Side-chain changes in a nanobody designed against Csx16

The site on the CRISPR-associated protein Csx16 from Thiomicrospira poses a mixed chemical problem. Aromatic and aliphatic side chains lie beside acidic ones across a helix, a loop and neighbouring strands, so a binder has to cover nonpolar surface without stranding polar groups. The structures and outcomes here are computed rather than measured, with each effect on binding assessed from the interface of a predicted complex.

Target sequence: MSTYVVTRHKGALDWLTQEGFLFDAHIAHLDISSLVAGDVVVGNLPIPMVAELTNKQVRYWHLAFDVPFELRGQELTAAQLRTLGISLKSYCVTEVLNQ

Starting nanobody: QVQLQESGGGLVQAGGSLTLSCAVSGLTISRRAMGWFRQAPGKEREFVAAINHLIDNTYYTDSVKGRFTISRDNAKNTVFLQMNSLKPEDTAVYYCAAIRRGSTSPEDRASLVGYWGQGTQVTVSS

Predicted complex (target, then binder):
């Protein structure tokens, strides 16, 4: 069972490192087919991908922070992210099927 | 001053169980990853188990998976290692560890340790 960090935010990676968070790899592009039940993903995935993780019994933790309009598009530091309230929030997502 | 004090070691027959405890003072275990390492005579100190603080996920070396369980009690500032189905090859000095920096690679987790305990001996007889 492995823990992967999937984020392109360098400040978020720095924040995790400063918090002493243990993980097995930081990857830019997640290959869901390589994941197994019991694996952990930390990142900022689109809802459909989180639903796929849930179906595979892969745990998902979202890097949650609010970006003010004036800061959108900027690479934020770990310090700025702390000010914006960065945290980890666990989600499961189930696709609603028309049946 | 940071202190990590292990207890609960001892002599046990193969197939037996022990619970190790690590009482921590001088830092708050809810704010960092904690782990257990062990060192058998003539061998390097090796990783056994770890627990993250942010999301409570756990890691185990392959030889202990399914037999050992790491846990923590944040209110008591204490980390535990439940060791079941003990084997003679589990004989070692067990060290509690507090992680200083997050991992970017799993190959040398000892280098991530900021504080070590004094160790407690576990001896498993045939």
């Amino acid at each position: 069972m492995s823990t992967y960090v999937v984020t392109r935010h360098k400040g978020a990676l720095d924040w995790l490192t400063q918090e002493g968070f243990l993980f097995d790899a930081h990857i830019a592009h997640l290959d869901i087919s390589s994941l197994v039940a019991g694996d952990v993903v930390v990142g900022n995935l689109p809802i459909p991908m989180v639903a796929e993780l849930t179906n595979k019994q892969v745990r998902y933790w979202h890097l949650a922070f609010d970006v003010p309009f004036e800061l959108r598009g900027q690479e934020l530091t770990a310090a700025q992210l702390r000010t914006l309230g960065i945290s980890l929030k666990s989600y499961c997502v189930t696709e609603v099927l028309n049946q | 001053q940071v202190q990590l004090q292990e207890s609960g070691g001892g002599l046990v027959q193969a197939g037996g169980s022990l619970t190790l405890s690590c009482a921590v003072s001088g830092l708050t275990i809810s704010r960092r990853a904690m782990g257990w390492f062990r060192q058998a005579p003539g061998k390097e100190r090796e990783f056994v188990a770890a627990i993250n603080h942010l999301i409570d996920n756990t890691y185990y070396t392959d030889s202990v998976k399914g037999r050992f369980t790491i846990s923590r009690d944040n209110a008591k500032n204490t980390v535990f290692l439940q060791m079941n189905s003990l084997k003679p090859e589990d004989t070692a000095v067990y060290y509690c560890a507090a992680i200083r920096r997050g991992s970017t690679s799993p190959e040398d987790r000892a280098s991530l340790v900021g504080y070590w305990g004094q160790g407690t001996q576990v001896t498993v007889s045939s």

Residues are numbered sequentially along each chain, not by an antibody scheme. Target residues are labelled as such, and all others belong to the binder, whose binding loops are CDR1, CDR2 and CDR3. Each candidate is made from the running best, initially the starting nanobody, and compared with it.

1. The first candidate changes Ala50 to Phe and Ile55 to Phe in CDR2. Ala50 grazes target Leu22, while Ile55 rests against target Phe21, Trp61 and Leu88. This variant is predicted to lose much of its affinity and is discarded. No reliable bound structure emerges. One or both rings may be too bulky, but their effects cannot be separated.

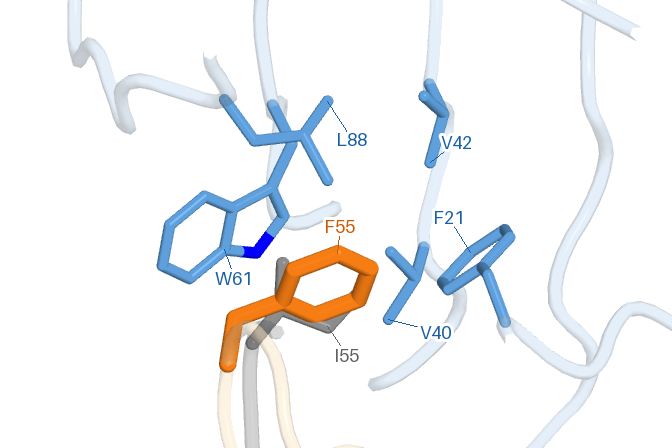
Ile55 to Phe is shown with target Phe21, Val40, Val42, Trp61 and Leu88, with the old side chain gray, the new one orange and target residues blue. Here and below, any dashes link polar atoms that lie close in one sampled model; the description keeps to bonds found in a majority of the models.

2. This candidate changes Arg32 to Asn in CDR1, and Leu54 to Lys and Tyr59 to Arg in CDR2. Arg32 brushes target Glu19, and Leu54 contacts target Glu19, Phe21 and Leu88. Tyr59 lies against target Thr3, Leu22 and Asp24, hydrogen bonding to the threonine and the leucine backbone. Predicted binding drops sharply, and the starting design is kept. The binder cannot be placed with confidence, perhaps because charged chains replace two packing residues.

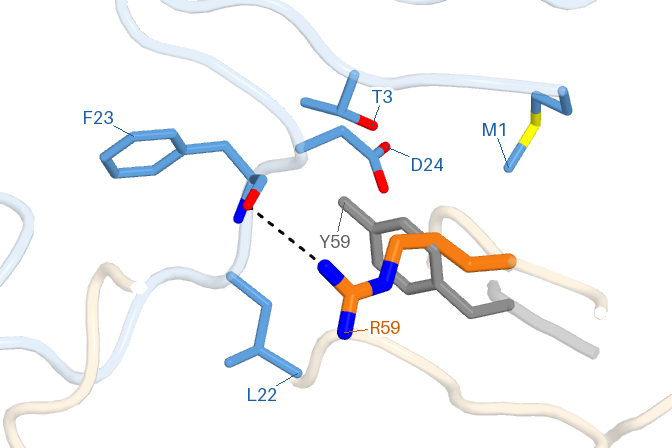
Tyr59 to Arg is shown with target Thr3, Leu22, Phe23 and Asp24.

3. The changes are Tyr59 to Trp, at the contact with target Thr3, Leu22 and Asp24, and Gly102 to Gln in CDR3. Gly102 shares a backbone hydrogen bond with target Thr17. The pair is predicted to favor complex formation, and this candidate becomes the running best. Trp59 covers target Leu22 and Asp24 and trades the tyrosine's hydrogen bonds for one to that aspartate, while Gln102 only skims target Phe21. The indole plausibly suits this spot by combining a broad face with a hydrogen bond donor, although neither change is tested alone.

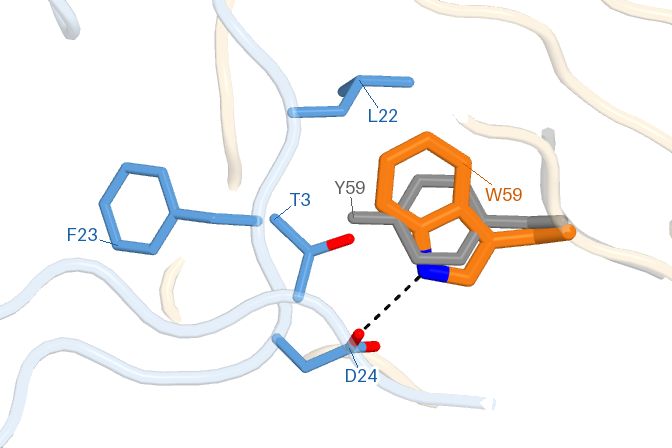
Tyr59 to Trp is shown with target Thr3, Leu22, Phe23 and Asp24.

4. Leu54 to Ile accompanies two reversions, Trp59 to Tyr and Gln102 to Gly, at the contacts just described. In the running best, Leu54 touches target Trp15, Glu19, Phe21 and Leu88. The combination severely impairs predicted binding and is dropped, with no dependable arrangement of the complex. It amounts to the starting design plus Ile54, which suggests that branching near the backbone fits poorly there.

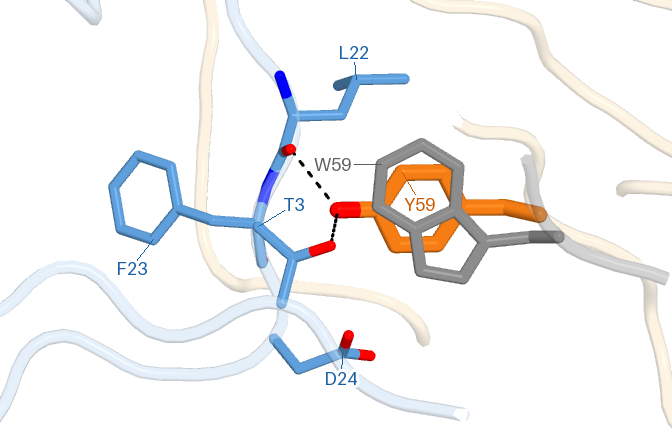
Trp59 to Tyr is shown with target Thr3, Leu22, Phe23 and Asp24.

5. Ala33 to Ile enlarges a CDR1 residue that touches target Leu22, and Leu54 to Phe enlarges the one beside target Trp15, Glu19, Phe21 and Leu88. The computed outcome is a strongly destabilized complex, so candidate 3 stays the running best. Crowding is a possible cause, but there is no trustworthy structure in which to check it.

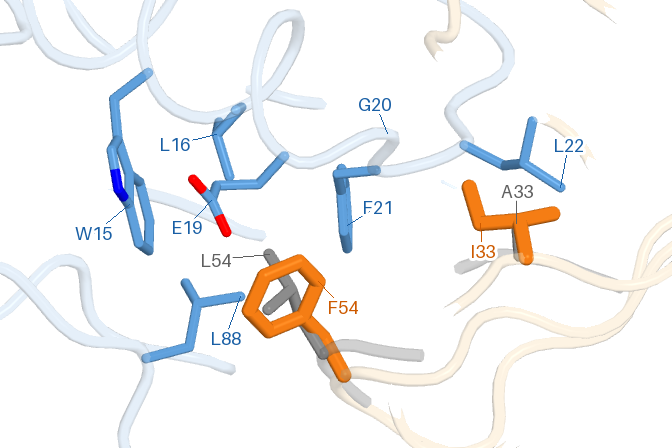
Leu54 to Phe and Ala33 to Ile are shown with target Trp15, Glu19, Phe21, Leu22 and Leu88.

6. This candidate combines Ile55 to Val with the CDR3 changes Ile99 to Glu and Gln102 to Tyr. Ile55 meets target Phe21, Trp61 and Leu88, Ile99 meets target Leu22, and Gln102 lightly touches target Phe21. The variant is expected to lose affinity heavily and is set aside. Its binding geometry is unresolved. Reduced packing at position 55 or a carboxylate beside target Leu22 could contribute, as could the new tyrosine.

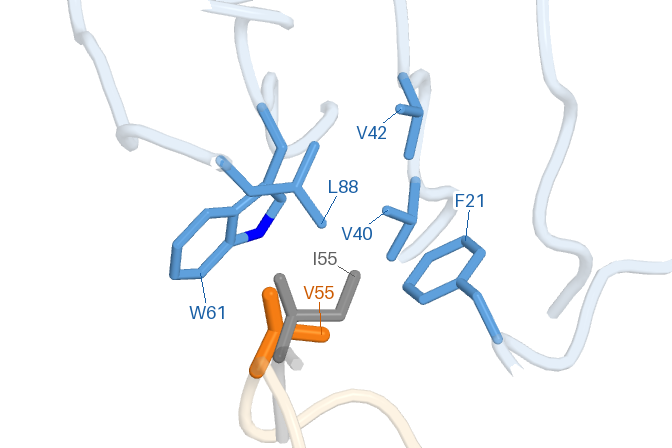
Ile55 to Val is shown with target Phe21, Val40, Val42, Trp61 and Leu88.

7. Leu54 to Arg is paired with Pro106 to Leu in CDR3. Leu54 contacts target Trp15, Glu19, Phe21 and Leu88, whereas Pro106 has no consistent partner. Modelled binding stays about level, and neither change is retained. Arg54 lies against target Trp15 and Leu88 and forms a salt bridge with target Glu19. His53 gains contact with target Phe21, and Leu106 just reaches target Asp24. Arginine's long stem apparently substitutes for leucine while its charged tip meets the acid.

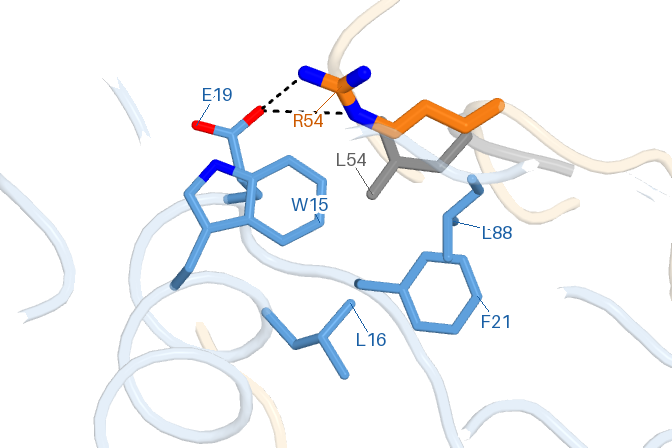
Leu54 to Arg is shown with target Trp15, Leu16, Glu19, Phe21 and Leu88.

8. Leu54 to Arg, at the same site, now comes with Gln102 to Gly, which removes a side chain grazing target Phe21. These changes likely leave complex formation about the same, so the running best stands. Arg54 repeats its packing and salt bridge, and His53 again meets target Phe21. In CDR3, Gly102 makes a backbone hydrogen bond with target Gln18, Arg101 pairs with target Glu19 and Thr104 touches target Thr17, but Ile99 leaves target Leu22. The gains and losses seem to cancel.

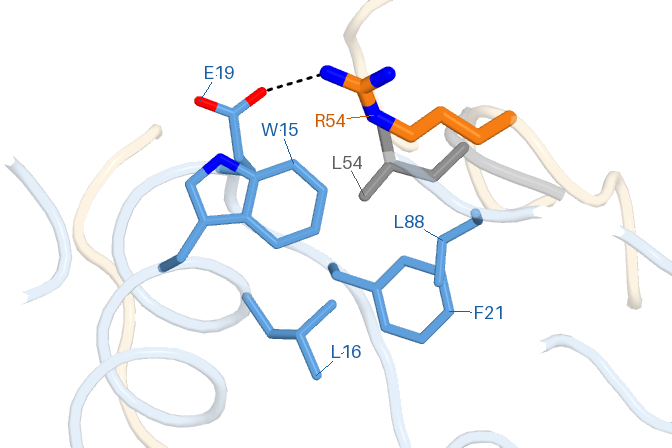
Leu54 to Arg is shown among target Trp15, Leu16, Glu19, Phe21 and Leu88.

9. The changes are Leu54 to Ile, beside target Trp15, Glu19, Phe21 and Leu88, and Arg109 to Gln, at a CDR3 salt bridge with target Asp24. Together they impair predicted binding and are not kept. Ile54 retains only target Leu88, and Gln109 finds no stable partner. Either loss could matter, and the reduced packing agrees with the poor isoleucine fit inferred from candidate 4.

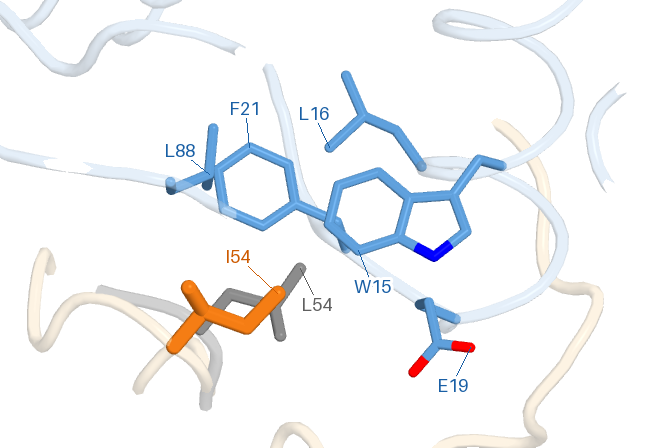
Leu54 to Ile is shown with target Trp15, Leu16, Glu19, Phe21 and Leu88.

10. Leu54 to Arg, again replacing the contact with target Trp15, Glu19, Phe21 and Leu88, is combined with Trp59 to Tyr. Trp59 covers target Leu22 and hydrogen bonds to target Asp24. The predicted outcome is a greatly destabilized complex with no well-defined geometry, and the candidate is discarded. Because candidates 7 and 8 tolerate Arg54, losing the tryptophan is the likelier cause.

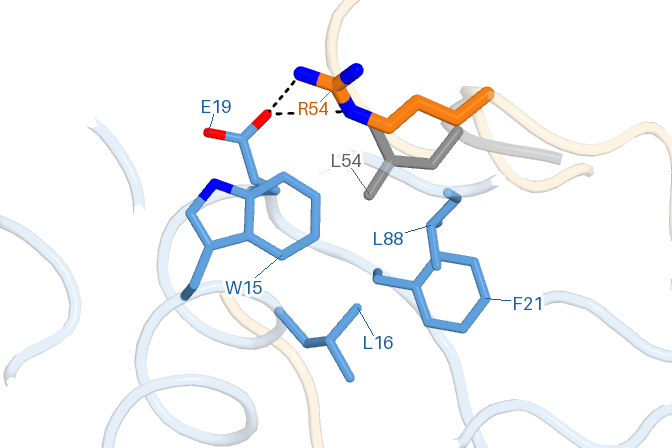
Leu54 to Arg is shown beside target Trp15, Leu16, Glu19, Phe21 and Leu88.

11. This candidate changes His53 to Asp in CDR2 and Gln102 to Leu. His53 touches target Glu19 and Gly20 and hydrogen bonds to the glutamate's backbone, while Gln102 brushes target Phe21. The variant loses a great deal of predicted affinity and is dropped. No credible bound model results, though repulsion between Asp53 and target Glu19 is a reasonable suspicion.

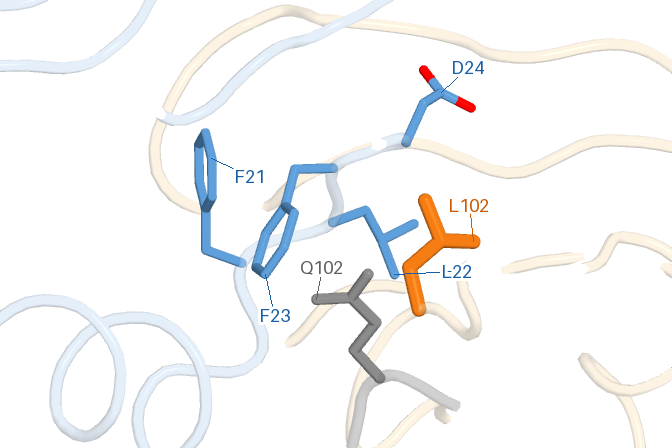
Gln102 to Leu is shown with target Phe21, Leu22, Phe23 and Asp24.

12. Asn52 to Ser in CDR2 comes with Leu112 to Met in CDR3. Asn52 sits against target Phe21 and Leu22 and hydrogen bonds to the backbone of that leucine, a residue Leu112 only grazes. Computed binding drops, leaving the running best unchanged. Ser52 keeps only target Phe21, and Leu54 loses target Trp15 and Glu19, although Met112 now contacts target Leu22. The asparagine's hydrogen bond may help hold CDR2 in place.

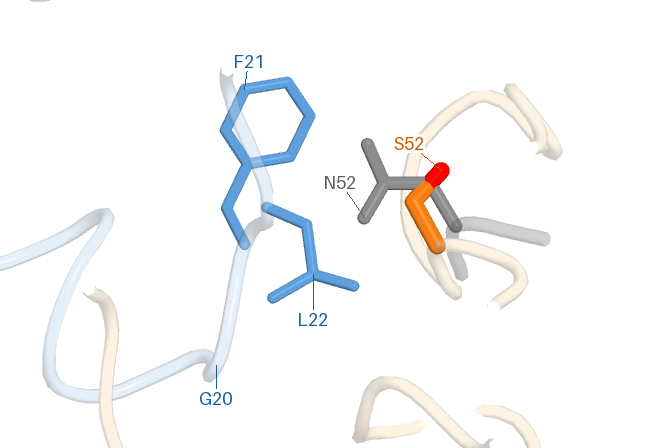
Asn52 to Ser is shown with target Gly20, Phe21 and Leu22.

13. The changes are Asn57 to Thr in CDR2 and Leu112 to Phe. Asn57 hydrogen bonds to target Thr3, and Leu112 is marginally in contact with target Leu22. The pair likely leaves complex formation essentially unaffected and is not adopted. Thr57 rests on target Val40, Phe112 makes no lasting contact, and Ile99 loses target Leu22. The new nonpolar contact may offset the lost hydrogen bond.

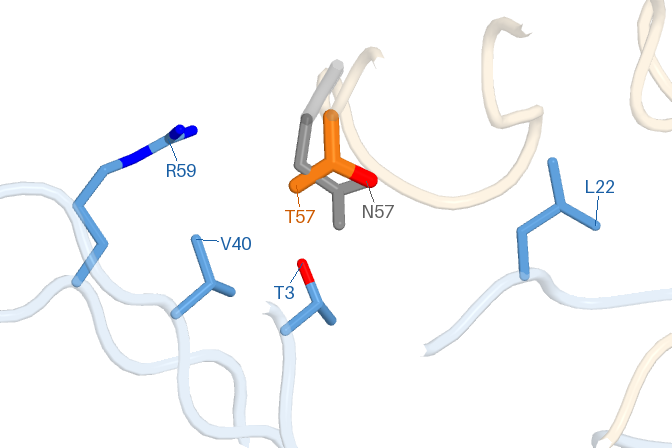
Asn57 to Thr is shown with target Thr3, Leu22, Val40 and Arg59.

14. Pro106 to Leu is combined with Arg109 to Trp. Pro106 has no regular target contact, while Arg109 forms the salt bridge with target Asp24. The combination improves predicted binding and becomes the running best. Leu106 lies across target Leu22, Phe23 and Asp24, and Trp109 settles against target Leu22, which Ile99 no longer contacts. Broader nonpolar cover of this loop appears to outweigh the salt bridge. Leu106 scarcely reaches the target in candidate 7, so its fit may depend on Trp109.

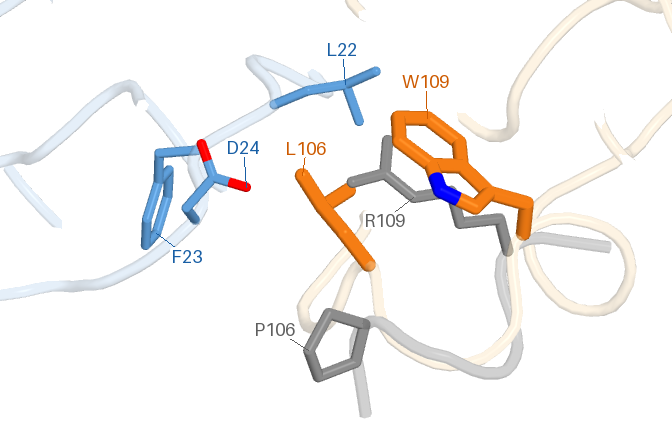
Pro106 to Leu and Arg109 to Trp are shown with target Leu22, Phe23 and Asp24.

15. This candidate changes His53 to Lys and, in CDR3, Arg101 to His. His53 leans on target Glu19, and Arg101 skims target Gln18, Glu19 and Gly20. The modelled outcome is a complex of about the same stability, so candidate 14 remains the running best. Lys53 adds a salt bridge to target Glu19 and a hydrogen bond to its backbone, while His101 grazes target Thr17 and Gln18. The contacts do not explain why the added bonds bring no gain.

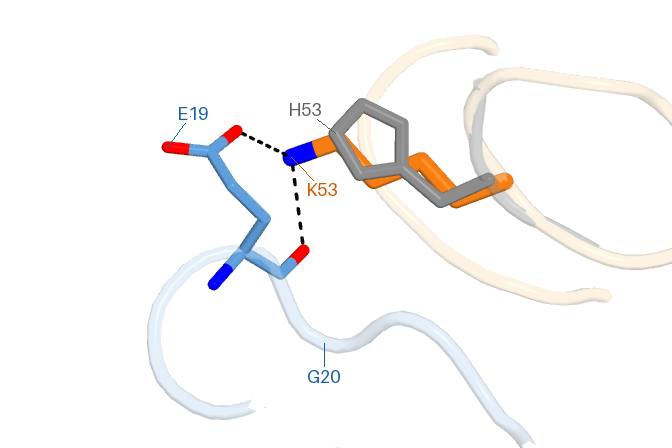
His53 to Lys is shown with target Glu19 and Gly20.

16. His53 to Gly and Leu54 to Arg come with Glu107 to Asp in CDR3. His53 contacts target Glu19, Leu54 here touches target Trp15, Phe21 and Leu88, and Glu107 has no persistent partner. The variant is predicted to gain affinity and becomes the running best. Arg54 keeps target Trp15 and Leu88 and forms its salt bridge with target Glu19. Gly53 brushes target Phe21, Asp107 remains unengaged, and Gln102 now lies against target Phe23 and hydrogen bonds to its backbone. Arg54 brings no net gain in candidates 7 and 8, so the benefit probably depends on context, perhaps the room left by Gly53 or the altered CDR3.

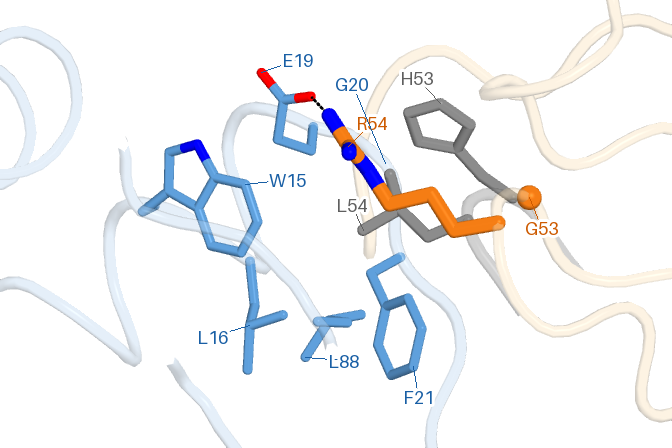
Leu54 to Arg and His53 to Gly are shown with target Trp15, Glu19, Gly20, Phe21 and Leu88.

17. The changes are Ala33 to Phe, Ala50 to Met and Trp59 to Val. Both alanines touch target Leu22, Ala50 only lightly. Trp59 covers target Thr3, Leu22 and Asp24 and hydrogen bonds to the aspartate. The set is predicted to strongly disfavor complex formation and is discarded. No reliable placement is found. Valine lacks the indole's area and donor, and the two larger residues may crowd target Leu22.

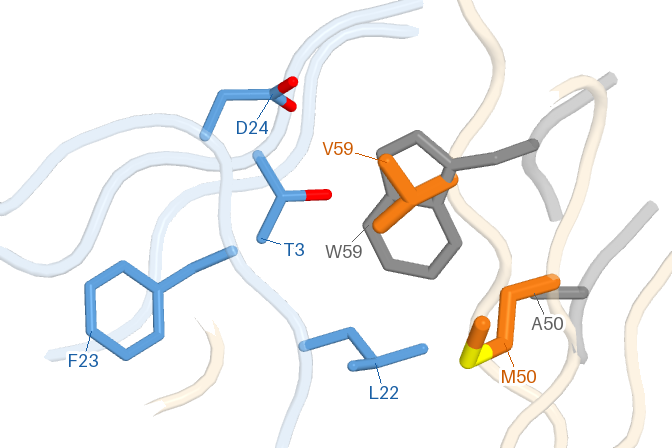
Trp59 to Val and Ala50 to Met are shown with target Thr3, Leu22, Phe23 and Asp24.

Candidate 16 is the best design overall, with a confidently modelled interface and far better predicted binding than the start. It carries His53 to Gly, Leu54 to Arg, Tyr59 to Trp, Gly102 to Gln, Pro106 to Leu, Glu107 to Asp and Arg109 to Trp.

Final sequence: QVQLQESGGGLVQAGGSLTLSCAVSGLTISRRAMGWFRQAPGKEREFVAAINGRIDNTWYTDSVKGRFTISRDNAKNTVFLQMNSLKPEDTAVYYCAAIRRQSTSLDDWASLVGYWGQGTQVTVSS

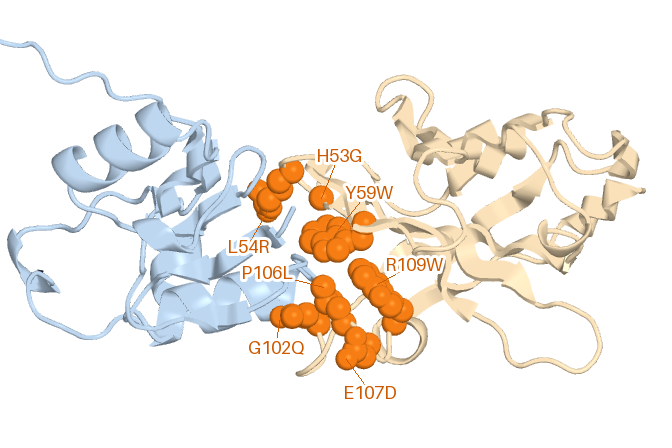
The whole final complex is shown with the target pale blue, the binder pale orange and the side chains that differ from the start as orange spheres.

The predictions favor a binder that covers the target loop from Phe21 to Asp24 with nonpolar surface and supplies hydrogen bonds to its polar groups. Trp59 does both, Leu106 and Trp109 extend the cover, and the amides of Asn52 and Gln102 suit positions that bond to the loop's backbone. Nearby, aliphatic Ile55 meets target Phe21, Trp61 and Leu88. Position 54 accepts leucine or, alongside Trp59, an arginine that reaches target Glu19, while position 57 tolerates asparagine or threonine.

The predictions argue against bulk at positions 33 and 50, serine at 52, an acid at 53 or 99, isoleucine, phenylalanine or lysine at 54, resizing Ile55 and replacing Trp59. Each of these cautions is an inference from changes made in combination.